User: This nanobody covers a largely helical surface of a DUF2119 domain-containing protein from Methanosarcinales, along with a neighbouring loop.

Target sequence: MFFKDFGSKVPSRLFVAGVHGNEEAATMPILELLAKDIKIISGRLILVSLSSADPYISTLDKAYYGSINGMKLLELVREYRPTIYLEVHSYEIRNHAKLIDPERKSKIGVPPFTELEEKILIGSVSPFIRTTEFNREDLCFTLELPIPHSEKALQVALDILRVIALSSSRNEIIGKLRIKYPEQISEAERNFYEFFNENTDVSFF

Starting nanobody: QVQLQESGGGLVQPGGSLRLSCAASGTTLASNSLGWYRQAPGKERELVASISLRGSTLYAESVEGRFTISRDNVKNTLYLQMNSLKPEDTAMYYCRDFTNNSWGQGTQVTVSS

Predicted complex (target, then binder):
């Protein structure tokens, strides 16, 4: 299991790759590159890549959290109690249109992802983990890397991870991202606001 | 000091095969995440295949089923077996060690009749 631990105290930040076993090869390298040069001056940053080769189960299915990776993920969240939580995922480029489909909520019950540069997608985490393990003020963030990625796309993903890794709160992260991506962050907020009205006690990201 | 050296490129006809090698010094590839990228003229450098430190693999859709990434821990060498080559596979191919954020110098693959 890839594991790096930087700094100490608060805020506690947890970044997880390999959430699905078939995504380890696509997502762990992002955390390795981040670990190589990140300088944590305040708070704690924990980087983990999960390692199970179990069959794919969507995080939208509660059965995921009974899998080897799902149980390990819950253990990590409960042990480290992060207030800034990020999952790195990958997606096949042929699925891009489905992931950003404005009608995704009506079709499968969760909002569309929001596209940034180089087909990098952002969104929240599964409703199960968001509502059971995190407070309203915590940041819960998913970054989706396209397969295949260009080196430029990988750099965009790394830059976003650096912003999050060096920030201390949800509001600081959203503020910094809004400077570079004002329309996209506004779209993401609208999408999750609509979702929130149907799912009590769930906040954005 | 980590150094990566690619070899095995060259000119090949469509449908042919090549095996690229990336020999490493200053690191042990067995515990590293590694990848092959390619860059065609005027294009961005893009990931072709990767292998995690635990051996899980990933392929770009355009090469899946035709290319195979592997490593030989005894020889400390990363490989890319390329079969059924097409003209659109023409590019400079680079190996990358993600763990050390190191690149090789590249080897040219040209697929032309």
């Amino acid at each position: 299991m890839f594991f790096k631990d930087f700094g100490s105290k608060v805020p506690s930040r947890l970044f997880v790759a390999g959430v699905h076993g078939n995504e380890e090869a696509a997502t762990m390298p992002i955390l390795e590159l981040l670990a190589k040069d990140i300088k944590i001056i305040s708070g704690r940053l924990i980087l983990v890549s999960l390692s199970s080769a179990d069959p794919y189960i969507s995080t939208l299915d509660k059965a995921y959290y009974g899998s080897i990776n799902g149980m390990k993920l819950l253990e990590l969240v409960r042990e480290y109690r992060p207030t800034i939580y990020l999952e790195v995922h990958s997606y096949e480029i042929r699925n891009h249109a489905k992931l950003i489909d404005p009608e995704r909520k009506s079709k499968i019950g969760v909002p569309p992802f929001t596209e940034l540069e180089e087909k990098i997608l952002i969104g929240s985490v599964s409703p199960f983990i968001r509502t059971t393990e995190f407070n309203r003020e915590d940041l819960c963030f998913t970054l989706e890397l396209p397969i295949p990625h260009s080196e430029k796309a990988l750099q965009v993903a790394l830059d976003i991870l650096r912003v999050i890794a060096l920030s201390s709160s949800r509001n600081e992260i959203i503020g910094k991202l809004r400077i570079k991506y004002p329309e996209q962050i506004s779209e993401a907020e609208r999408n999750f606001y609509e979702f929130f009205n149907e799912n009590t006690d769930v906040s954005f990201f | 000091q980590v150094q990566l050296q690619e070899s095995g490129g060259g000119l090949v006809q469509p449908g042919g095969s090549l095996r690229l090698s990336c020999a490493a010094s200053g690191t042990t590839l067995a515990s590293n995440s590694l990848g092959w990228y390619r860059q065609a003229p005027g294009k961005e450098r893009e990931l072709v295949a990767s292998i995690s430190l635990r051996g899980s693999t990933l392929y770009a859709e355009s090469v899946e089923g035709r290319f195979t990434i592997s490593r030989d821990n005894v020889k400390n060498t990363l490989y890319l077996q390329m079969n059924s080559l097409k003209p659109e596979d023409t590019a400079m191919y680079y190996c990358r060690d993600f763990t050390n954020n190191s690149w090789g110098q590249g080897t040219q693959v040209t697929v032309s009749s």

How do the two meet?

Model: The binder's CDR2 lies over the target's Glu24, Ala25 and Met28, its CDR3 over Pro29, Glu32 and Leu33, and its framework along Pro148 to Glu151. Numbering is sequential along each chain rather than by an antibody scheme. All structures and binding changes here are computed, and none is confirmed by measurement.

User: The binder's Ser50, in CDR2, hydrogen-bonds to the backbone of target Ala25. What does Ser50→Thr do?

Model: It is predicted to improve binding and becomes the baseline. Thr50 only grazes Ala25, so the contacts do not explain the gain.

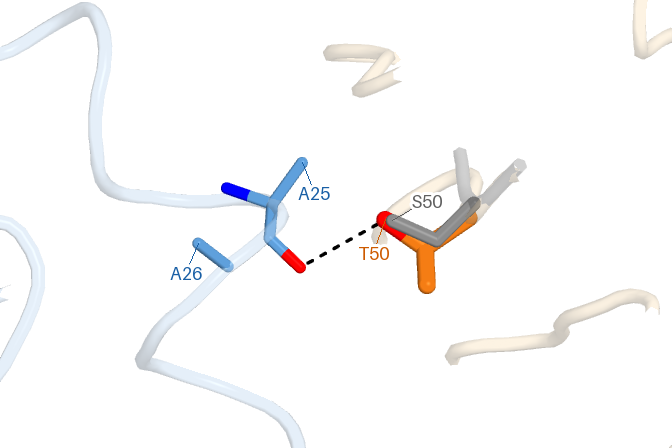
Ser50→Thr beside target Ala25 and Ala26, with the old side chain gray, the new one orange and target residues blue. In every panel, a dashed line is a polar contact in that particular model; the text goes by what most predictions agree on, which may be fewer bonds.

User: Also in CDR2, Arg54 rests against target Met1 and Ser51 and forms a salt bridge with Glu24, to which Ser56 hydrogen-bonds. What about Arg54→Leu/Ser56→His?

Model: The mutant ranks far lower, and no reliable binding arrangement emerges. Changing both partners of Glu24 at once may be too much, but their effects cannot be separated.

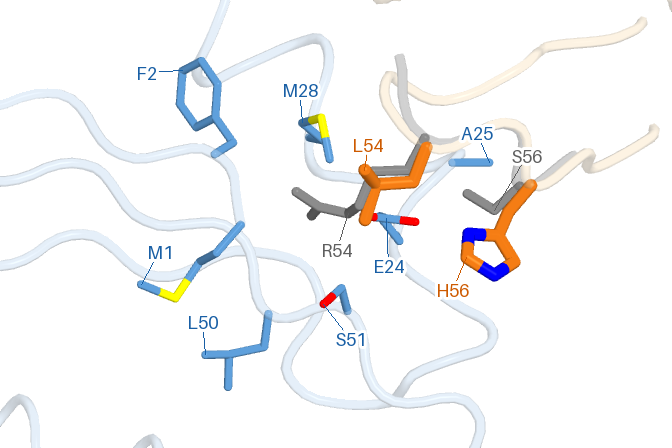
Arg54→Leu/Ser56→His overlaid on the baseline pose, near target Glu24, Met28 and Ser51.

User: Thr50 has only that light touch on target Ala25. How does Thr50→Phe fare?

Model: It is predicted to be severely damaging, leaving the binder's placement uncertain. An aromatic ring probably needs more room than there is against this helix.

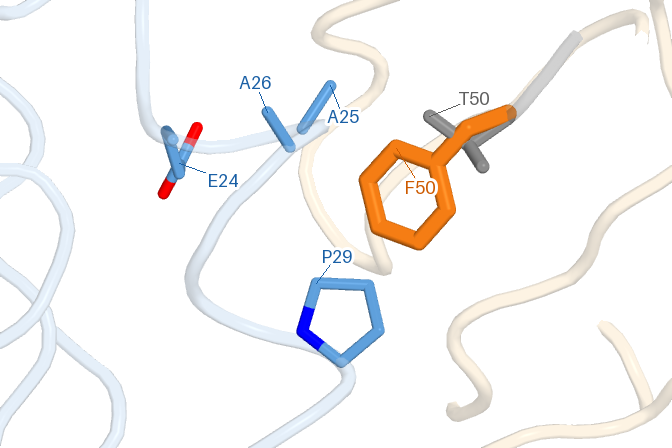
Thr50→Phe overlaid on the baseline pose, beside target Ala25, Ala26 and Pro29.

User: And Thr50→Lys, at the same spot by Ala25?

Model: This too ranks far below the baseline, without a dependable pose. Lysine is flexible, but its length and charge may suit a tight, mostly nonpolar site poorly.

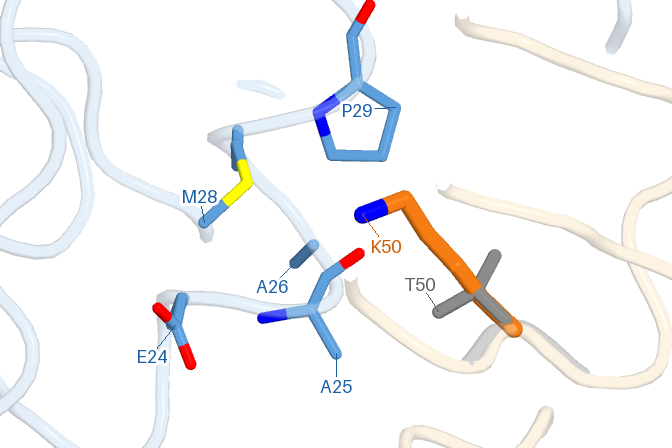
Thr50→Lys overlaid on the baseline pose, with target Glu24, Ala25, Met28 and Pro29.

User: What about Thr50→Ser/Arg54→Lys, changing the residue by target Ala25 and the one bridging to Glu24?

Model: The pair is predicted to impair binding. Ser50 regains its hydrogen bond to the Ala25 backbone, while Lys54 leans on and hydrogen-bonds to target Ser51, without the salt bridge. The binder's Trp103 also loses contact with target Glu151. Serine already ranks below threonine at 50, so lysine need not be the cause.

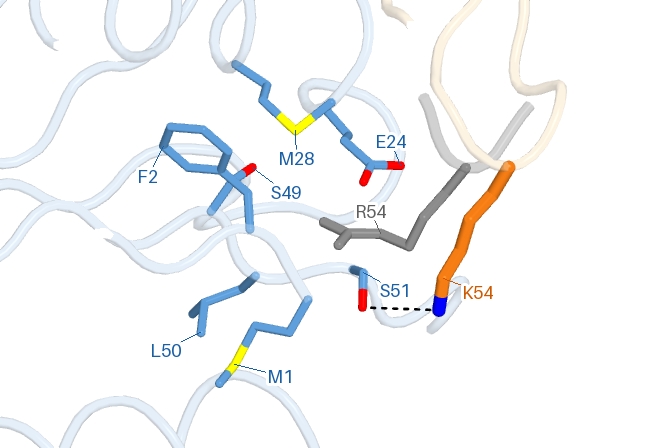
Arg54→Lys near target Met1, Glu24 and Ser51.

User: In CDR3, Asn101 lies against target Leu33. What happens with Asn101→Phe?

Model: Predicted binding suffers greatly, and the complex has no trustworthy pose. A leucine neighbour might seem to invite a hydrophobic partner, but the ring may be too bulky here.

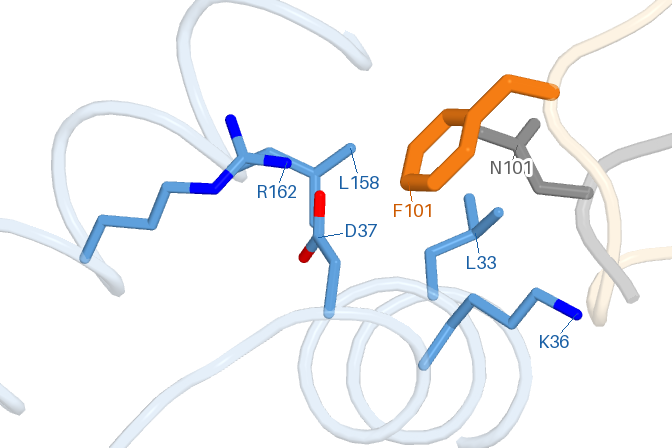
Asn101→Phe near target Leu33, Lys36 and Asp37.

User: Leu58 in CDR2 contacts target Ala25, Ala26 and Ile147. Arg96 in CDR3 touches Leu33 and pairs with Glu151. How does Leu58→Met/Arg96→Met compare?

Model: It ranks higher, and both mutations enter the baseline. Met58 keeps the same nonpolar partners, while Met96 just brushes Leu33. The binder's framework Arg45 now lies against Glu151 and takes over the salt bridge, which may make Arg96 dispensable. Neither methionine can be credited alone.

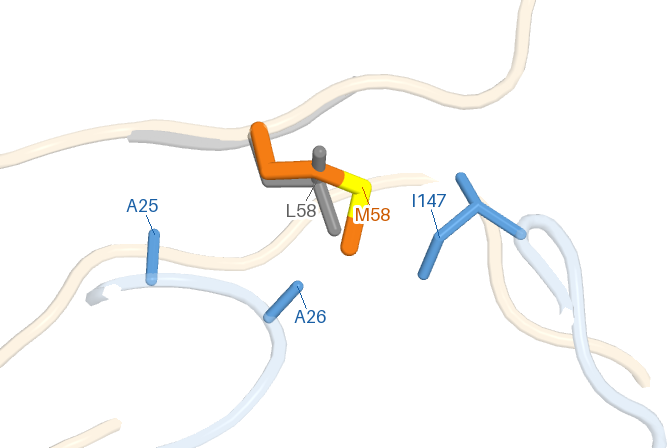
Leu58→Met with target Ala25, Ala26 and Ile147.

User: Thr99 in CDR3 hydrogen-bonds to target Glu32. What is the effect of Thr99→Tyr?

Model: It is predicted to be tolerated, ranking about level, so the baseline keeps threonine. Tyr99 makes only glancing contact with Glu32 and Lys36 of the target. The binder's Ser33 gains a backbone hydrogen bond to Glu32 and contact with Pro29, perhaps offsetting the lost bond.

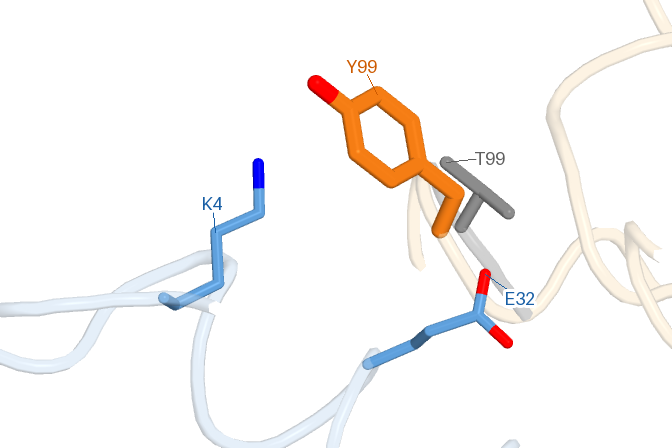
Thr99→Tyr near target Lys4 and Glu32.

User: The binder's Ser52 and Ser56 both hydrogen-bond to target Glu24. What comes of Ser52→Arg/Ser56→Lys?

Model: The mutant ranks much lower. Both new side chains form salt bridges with Glu24; Arg52 also reaches target Met28, and Lys56 bonds to the backbone of target Ser51. However, the binder's Leu53 loses Met28, and its Arg54 loses Ser51 and the Glu24 bridge. The long newcomers probably crowd the loop, so matching charges is not enough.

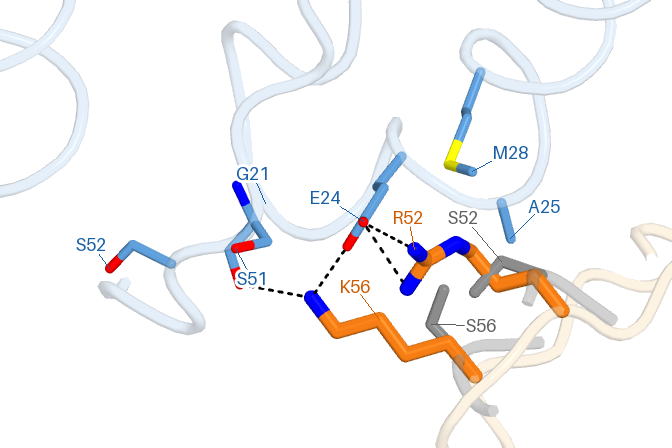
Ser52→Arg/Ser56→Lys around target Glu24, Met28 and Ser51.

User: Phe98 in CDR3 sits on target Pro29 and Leu33. What about Phe98→Met?

Model: It is predicted to impair binding sharply. Met98 keeps Pro29 but loses Leu33. A broad, rigid ring seems to span these two helix turns in a way a thin, flexible chain does not.

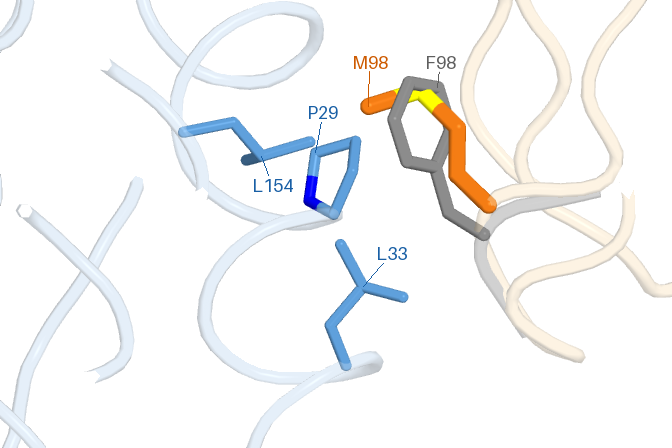
Phe98→Met with target Pro29, Leu33 and Leu154.

User: Leu53 in CDR2 rests on target Met28. How does Leu53→Pro/Phe98→Leu do, with that same ring over Pro29 and Leu33 replaced?

Model: It falls far below the baseline. Pro53 still touches Met28, but Leu98 reaches only Pro29, and the binder's Met58 slips off target Ala25. Losing Leu33 echoes the methionine mutant and may be the main cost, though proline could contribute.

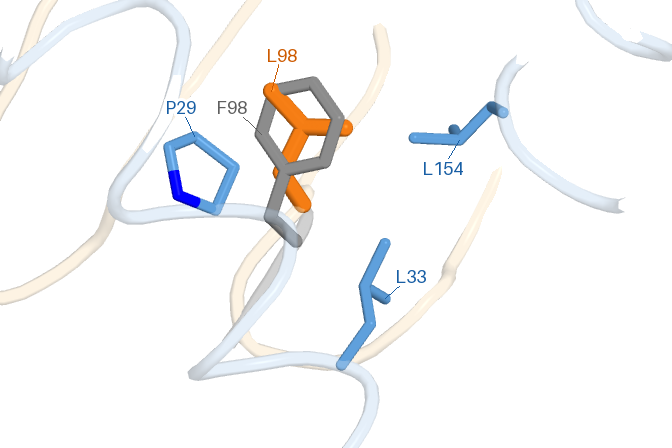
Phe98→Leu with target Pro29, Leu33 and Leu154.

User: In the current baseline, Thr50 hydrogen-bonds to the backbone of target Ala25, and Leu53 still contacts Met28. What does Thr50→Ile/Leu53→Arg give?

Model: The combination is predicted to be advantageous and becomes the baseline. Ile50 nestles against Ala25, which the binder's Met58 no longer touches. Arg53 keeps Met28 and adds a salt bridge to target Glu32. Isoleucine plausibly suits the small nonpolar site, while arginine offers both a hydrocarbon stem for the methionine and a charged tip for the glutamate. Their separate shares are unknown.

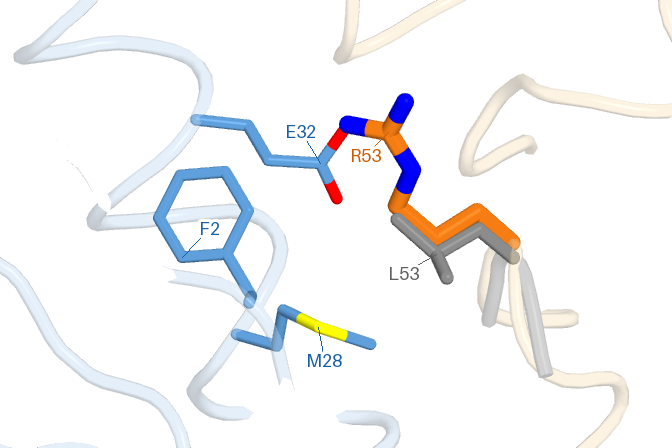
Leu53→Arg with target Phe2, Met28 and Glu32.

User: With Ile50 on target Ala25, the binder's Ser52 now only skims Glu24, Ala25 and Met28. What about Ile50→Thr/Ser52→Asp?

Model: A large loss of binding is predicted. Thr50 hydrogen-bonds to the Ala25 backbone again, and Asp52 touches Met28 but brings its negative charge close to Glu24. Repulsion is a likely contributor, although giving up isoleucine may also count.

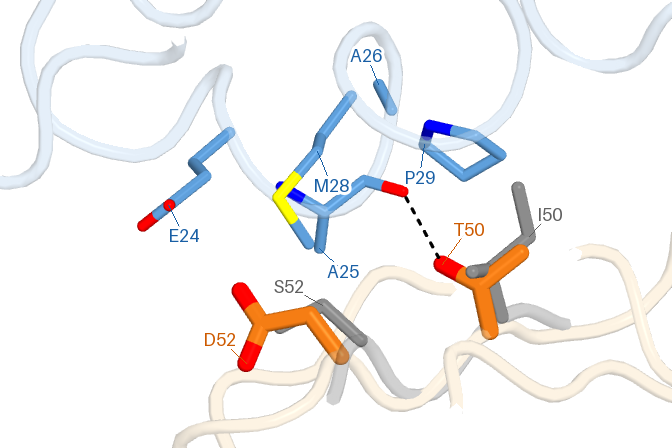
Ile50→Thr/Ser52→Asp near target Glu24, Ala25 and Met28.

User: Ser52 has those faint contacts, and Tyr59 in CDR2 scarcely reaches target Ile147. How does Ser52→Gln/Tyr59→Leu rank?

Model: Much lower. Gln52 hydrogen-bonds to Glu24 and presses on it, Ala25 and Met28, while Leu59 has no lasting target contact. The binder's Ser56 loses its bond to Glu24, and Arg54 comes off Met28. A larger residue at 52 may again disturb its neighbours, but losing the tyrosine could also matter.

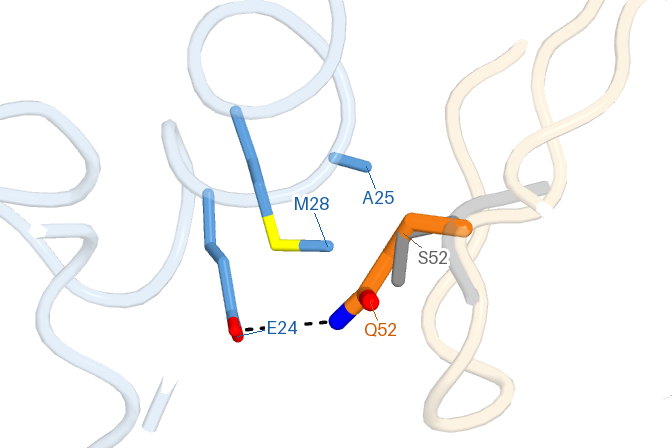
Ser52→Gln with target Glu24, Ala25 and Met28.

User: Arg54 lies against target Glu24, Met28 and Ser51, with a salt bridge to Glu24. What does Arg54→Pro do?

Model: Predicted binding is essentially unchanged, and arginine stays. Pro54 still contacts Glu24 and Met28, and the binder's Ser52 settles against target Ala25. The salt bridge therefore appears dispensable in this baseline, perhaps because proline keeps the close packing and steadies the loop.

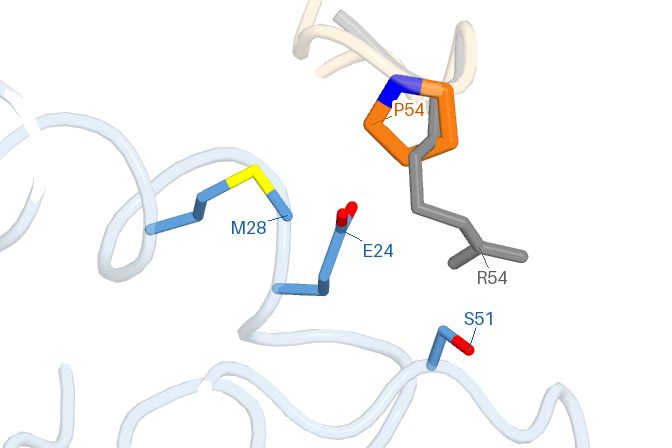
Arg54→Pro with target Glu24, Met28 and Ser51.

User: Which design comes out best overall?

Model: The one carrying Ser50→Ile/Leu53→Arg/Leu58→Met/Arg96→Met. It ranks far above the start, with a confidently modelled interface.

Final nanobody: QVQLQESGGGLVQPGGSLRLSCAASGTTLASNSLGWYRQAPGKERELVAIISRRGSTMYAESVEGRFTISRDNVKNTLYLQMNSLKPEDTAMYYCMDFTNNSWGQGTQVTVSS

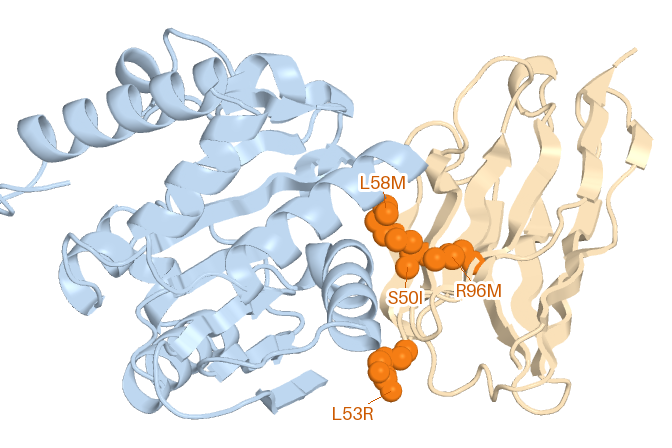
The whole final complex, with the target pale blue, the binder pale orange and side chains that differ from the start as orange spheres.

User: What does this target want from a binder?

Model: The predictions favor compact nonpolar contact along the target's helix, with polar partners for its glutamates. On the binder, that means phenylalanine at 98 spanning Pro29 and Leu33, and a modest branched side chain at 50 against Ala25. The best design also has Met58 on Ala26 and Ile147, Met96 in CDR3, and Arg53 reaching across Met28 to Glu32, though these arrive only in paired mutations. Around target Glu24, serines at binder positions 52 and 56 are favored, with the caveat that neither is changed alone. Positions 54 and 99 allow some latitude, accepting proline and tyrosine respectively.

The framework supplies the rest of the modelled interface, untested by mutation: the binder's Tyr37, Arg45, Leu47 and Trp103 hold the target's Pro148 to Glu151, and its Glu61 pairs with target Arg94.

The predictions argue against phenylalanine or lysine at binder position 50, phenylalanine at 101, and an aliphatic replacement for Phe98. They also disfavor crowding target Glu24 with long side chains or placing an acid beside it.